Substitutions in a minibinder against an AsnC family transcriptional regulator

Our target was an AsnC family transcriptional regulator from an Oceanospirillaceae bacterium. The site combined an exposed strand, whose backbone offered hydrogen bonds, with a neighbouring helical surface bearing aromatic side chains.

The target sequence was: MGPMQEVQTVNTELDEFDKQIIRALQGNGRLTNVELADMANLSPSACHRRLKSLLEADYFDKFTGIVNPAHFGYTGTAIVSMRLDAQQEDLFQQFEDAVRLVPQVKACYLMTGEFDYQLTVIYKDTQHFEELYYKTLLRLPGVNTTKTQMVLRKVHNTQEVPIT

The starting minibinder, 94 residues long, was: SRAREPNPPSEAELRAFAEEWFRRNGRIPSEEELGDLMMYFALMTREDIRAVLRGDSPYFRVEARLIRPAPDPADHEWAISFTHVKDGERAARR

Predicted complex (target, then binder):
Amino acid sequence: MGPMQEVQTVNTELDEFDKQIIRALQGNGRLTNVELADMANLSPSACHRRLKSLLEADYFDKFTGIVNPAHFGYTGTAIVSMRLDAQQEDLFQQFEDAVRLVPQVKACYLMTGEFDYQLTVIYKDTQHFEELYYKTLLRLPGVNTTKTQMVLRKVHNTQEVPIT
Amino acid sequence: SRAREPNPPSEAELRAFAEEWFRRNGRIPSEEELGDLMMYFALMTREDIRAVLRGDSPYFRVEARLIRPAPDPADHEWAISFTHVKDGERAARR
């Protein structure tokens, strides 16, 4: 238990009001300051000051819109694991640079284990996936082996962090 | 690696291949499972598909895992995966 002395300009510890602001904005980034203040049980001026401090302290990575992919024909998702031929020193960096340019790749993780990378890939239909696979994915630097698994159900996917 | 087939398999042919794969594996597929396997087979030539059905393809494997058993086998839920060894050391040898 440290002393009660706080930094006058920066509070590095979250109180419950700060946590409520974070929880509310994780759920809806378009809340107005008045709406947010009401949800957090603060005056608008107090809410504004707290949110400003949270933004300055890097508690929020970014604010973005999440598009409904079905409106653009993206109805399918595949998990594609890739093993590279690790014969070249810069191959992993070349792969990473190239994969960032593929719009249909929603995520790419460097993995422990048998495969080097795991990709989350969206596609429109069979023809679109075939074209993407041969013209783009297999042409990524160093790809030797792939394993493809179609997503049967998206049981849960959230960007939210538990705030306790 | 894969040569483009001048007359690629039709949707009806892909479905027939997928149904045969399930038959050989003693299973009744859902329409979704058929569709997934048809999508995997669409990445292959007819010769590659037949090699997968026989279990002797050097380039392609289709594997199934039971993820939820049911009292009626028709209600079993399977996960099907597709492995492609592009041009590795095994693919170049007989």

Nothing here rests on a binding measurement, since every structure and outcome was computed.

In the starting model, the binder's second strand paired with the target's strand around T146 and T148, while its second helix laid M39, Y40 and L43 against a surface that included target F129, Y133 and M150. Each variant was built on and compared with the best design up to that point, which we will call the parent sequence. All substitutions were in the binder.

We begin with S81→D + F82→Y, which was predicted to destabilize the complex severely. In the second strand, D81 settled against target K147, which serine had only grazed. Y82 kept the backbone pairing with target T148 but lost phenylalanine's packing there, and binder H84 came away from target Y134. Either substitution could have been responsible.

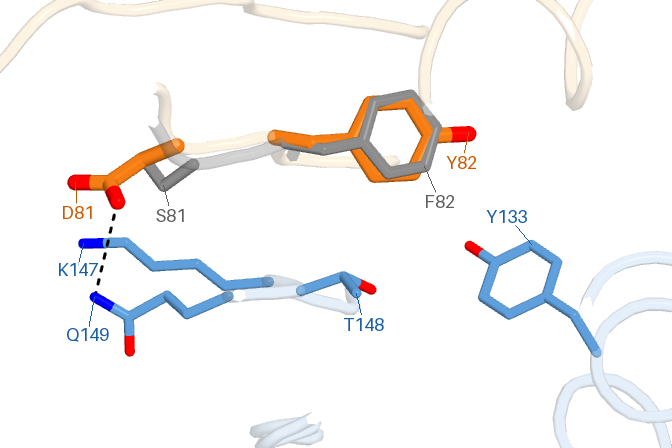
S81→D + F82→Y beside target Y133, K147, T148 and Q149, with old side chains gray, new ones orange and target residues blue. In every panel, a dashed line is a polar contact in that particular model; some don't hold up in repeat predictions, and the text doesn't count them.

With K86→D, the modelled interface deteriorated sharply. Just past the second strand, lysine had hydrogen-bonded to the backbone of target L138, while its own backbone paired with target N144. The aspartate variant could not be placed reliably. A short, acidic side chain probably could not replace a long hydrogen-bond donor.

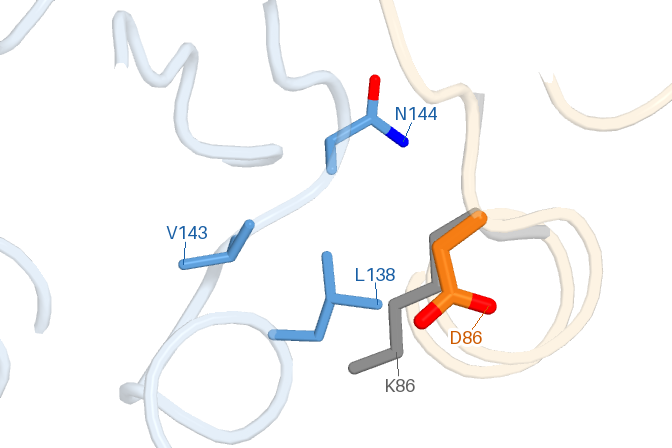
K86→D with target L138, V143 and N144.

I80→Y + H84→Y was far inferior by the score. Both lay in the second strand, where I80 had only brushed the target. H84, however, had hydrogen-bonded to target Y133, nestled among Y133, Y134 and L138, and paired with T146. Its loss was the likelier cause, but the variant gave no trustworthy structure in which to check.

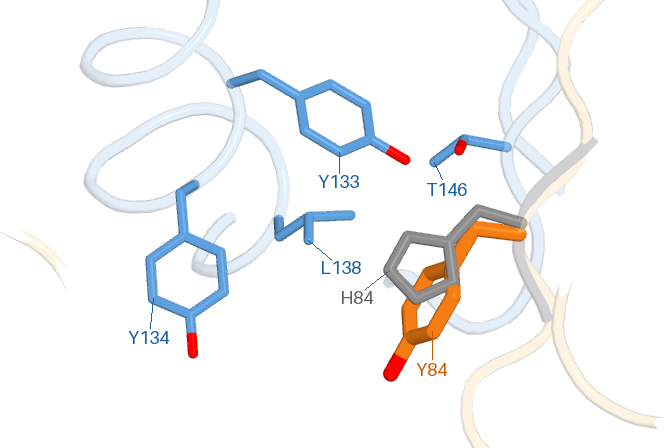
H84→Y with target Y133, Y134, L138 and T146.

E32→R + W78→I was predicted to strengthen binding, and became the parent sequence. In the second helix, arginine preserved glutamate's packing against target L152 and added a hydrogen bond to the backbone of V151, plausibly because it could donate to a carbonyl. Strand position 78 skimmed target L152 before and after. Neither substitution was tested alone.

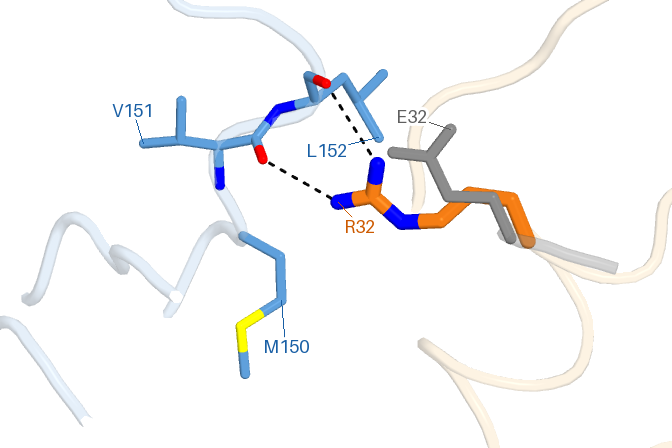
E32→R with target M150, V151 and L152.

For T83→S + R93→E, the predicted effect was negative. Serine lost a glancing contact with target T145, and it generally suits strands less well than threonine. In the fourth helix, replacing R93 removed a positive charge near target R83, but glutamate found no lasting partner. Removing that apparent repulsion was not enough to carry the pair.

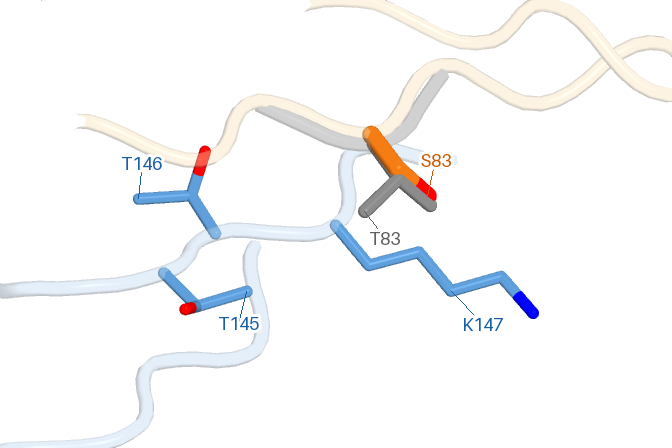
T83→S with target T145, T146 and K147.

F82→L, on its own, improved the modelled interface and was carried forward. Leucine maintained the strand pairing with target T148 without the ring's packing, and binder R4 lost its packing against target E130. The gain belonged to this substitution, although the contacts did not explain it.

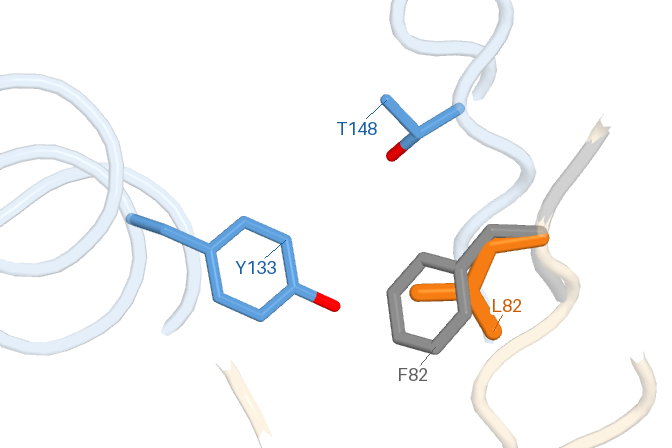
F82→L with target Y133 and T148.

A79→P + R93→Y was predicted to weaken binding greatly. Position 79 still just reached target L152, and neither arginine nor tyrosine at 93 engaged the target consistently in this background. Proline lacks a backbone amide hydrogen, so it may have disturbed the binder's second strand.

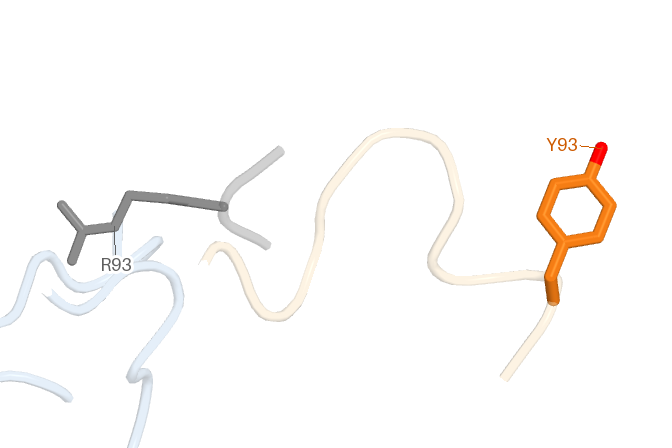
R93→Y, with the old binder laid onto the new pose and no target residue close enough to draw.

R27→I + G88→P was superior by the score, and both substitutions entered the parent sequence. Neither loop position 27 nor position 88 in the fourth helix held a stable target contact, before or after. Elsewhere, binder D87 gained a backbone hydrogen bond to target N144, and binder R90 a salt bridge with target D85, although binder R94 approached the like charge of target R83. Proline might have steadied this end of the binder, but its effect was not isolated.

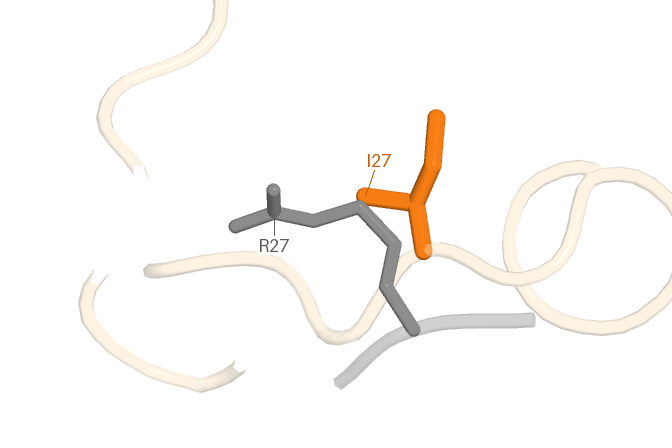
R27→I, with no target residue near enough to show.

T83→Y + D87→S left predicted binding essentially unchanged and was not kept. Where threonine had made only light contact, tyrosine lay against target F115 and K147 and hydrogen-bonded to the latter. Serine at loop position 87 retained the backbone bond to target N144. Extra contacts, then, did not guarantee a better design.

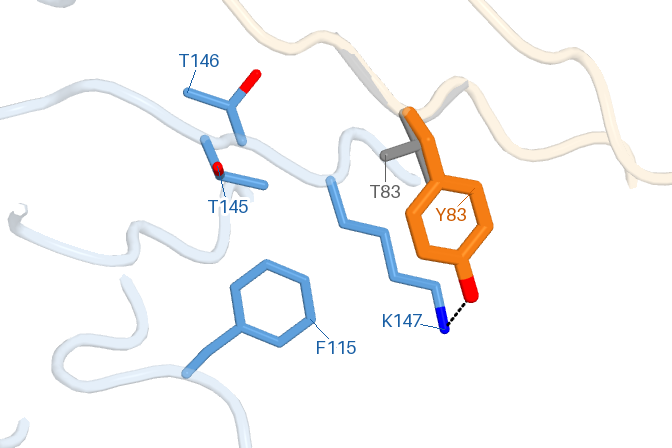
T83→Y with target F115, T145, T146 and K147.

L43→F + L82→A was predicted to destabilize the complex. In the second helix, L43 had fitted against target F129, E130, Y133 and Y134, and phenylalanine lost the Y133 contact. A82 still paired with target T148, but binder R32 lost its bond to target V151, and binder H84 its packing against target Y134. A bulkier ring, a smaller strand residue or both may have shifted the fit.

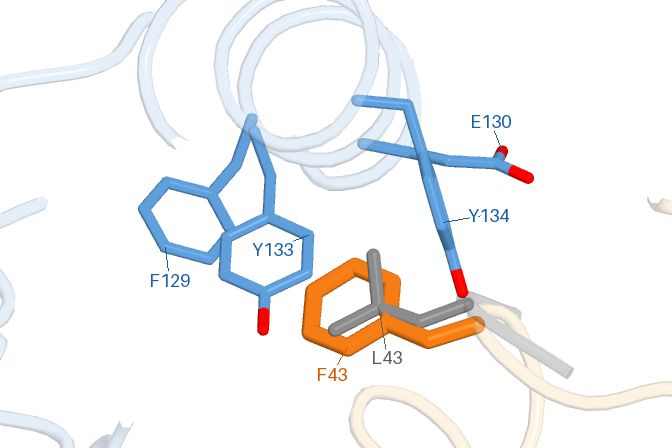
L43→F with target F129, E130, Y133 and Y134.

With H84→M + R90→F, the modelled interface deteriorated. Methionine kept the pairing with target T146 and touched L138, but gave up histidine's hydrogen bond to Y133 and its packing against both tyrosines. F90 rested against target D85 without the salt bridge. New packing between binder K86 and target V143 apparently did not compensate.

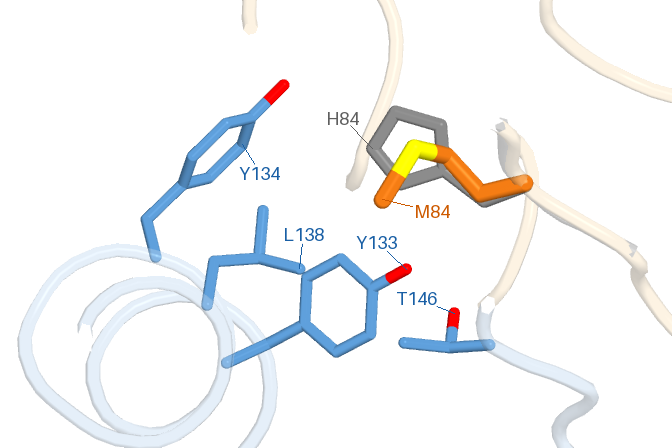
H84→M with target Y133, Y134, L138 and T146.

R90→E alone was about level by the score, so the parent sequence stayed. Glutamate lay against target D85 and N144 without arginine's salt bridge, while binder R94 picked up a bridge to target D85. This tolerance suggested that losing H84 had been the greater problem in the previous variant.

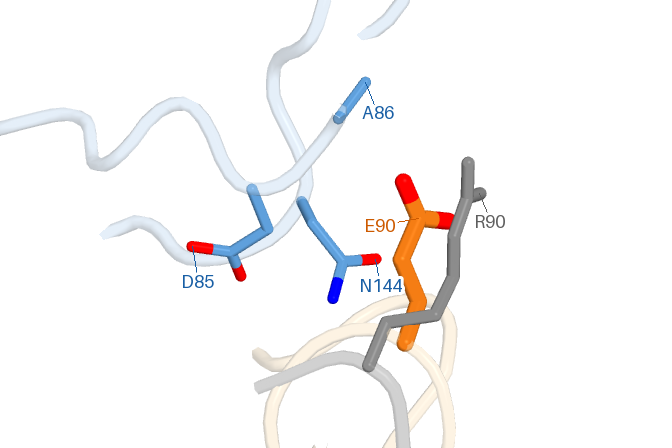
R90→E with target D85, A86 and N144.

The predicted effect of D36→L + L82→K was strongly negative. Helix position 36 contacted target M150 with either side chain. K82 kept its backbone pairing and formed a hydrogen bond to target Y133, while binder H84 lost its packing against that ring. Lysine may have intruded on the histidine's site with a poorly accommodated charge, though D36→L could also have contributed.

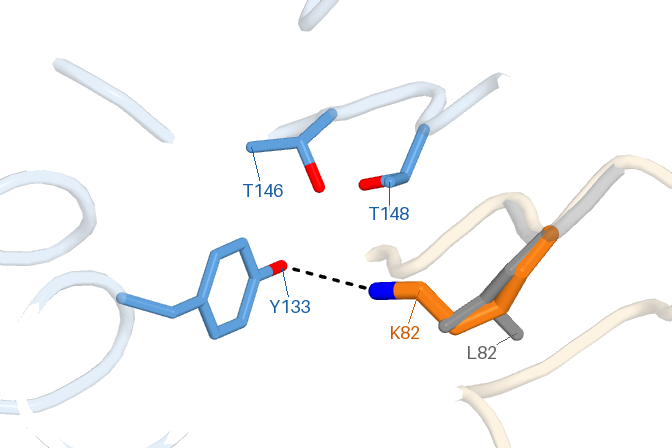
L82→K with target Y133, T146 and T148.

Y40→S + R94→W was predicted to weaken binding. From the second helix, Y40 had packed against target T148 and M150 and hydrogen-bonded to their backbones. Serine, presumably too short, did neither, and binder D36 also lost touch with target M150. At the binder's terminus, tryptophan still leaned on target R83 but forfeited arginine's hydrogen bonds to target R83 and L84 and its salt bridge with D116. Both sets of losses could have mattered.

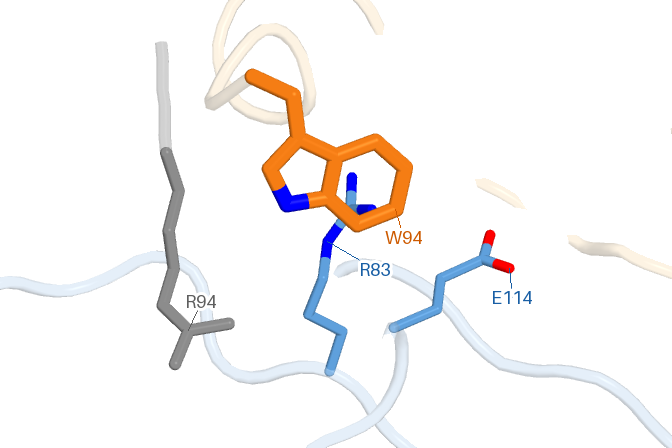
R94→W with target R83 and E114, the old binder laid onto the new pose.

R68→M + L82→Q was inferior by the score. Methionine in the first strand removed a like charge near target R153 and made no lasting contact, while glutamine preserved the pairing with target T148. The contacts offered no clear cause, though a polar side chain may have suited position 82 less well than leucine.

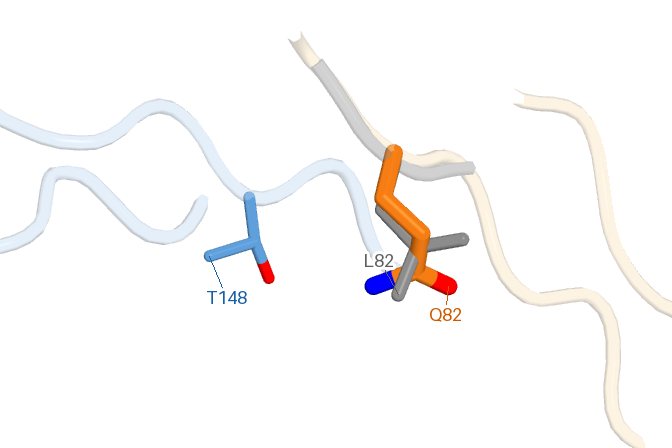
L82→Q with target T148.

D87→H had a roughly neutral predicted effect and was not retained. The hydrogen bond to target N144 survived, although binder R4 lost a salt bridge with target E130. Position 87 bonded through its backbone, which probably explained why aspartate, serine and histidine all served.

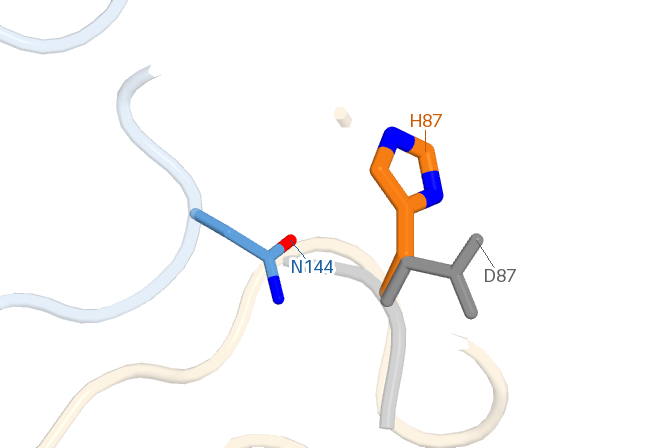
D87→H with target N144.

The best design overall therefore carried R27→I + E32→R + W78→I + F82→L + G88→P. It was far superior to the start by the score, and its interface was modelled with confidence.

Its sequence was: SRAREPNPPSEAELRAFAEEWFRRNGIIPSERELGDLMMYFALMTREDIRAVLRGDSPYFRVEARLIRPAPDPADHEIAISLTHVKDPERAARR

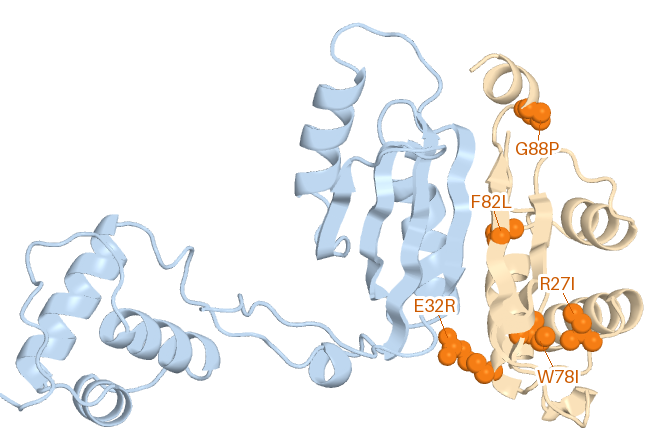
The whole final complex, with the target pale blue, the binder pale orange and side chains that differ from the start as orange spheres.

So what did this target want from a binder? The predictions favored a backbone paired with target T148, T146 and N144 through binder positions 82, 84 and 86. They preferred leucine to phenylalanine at 82, histidine at 84 against target Y133 and Y134, and a long donor, lysine, at 86. In the helix, they favored hydrophobic M39 (never varied) and L43 against the aromatic surface, with Y40 and R32 reaching the target's backbone. Binder R94 added polar contacts at the terminus, while positions 87 and 90 tolerated change.

The clearest thing to avoid was aspartate at binder position 86. With less certainty, because the substitutions came in pairs, the predictions also disfavored proline within the second strand, polar or very small residues at 82, tyrosine or methionine at 84, a ring at 43 and a short side chain at 40.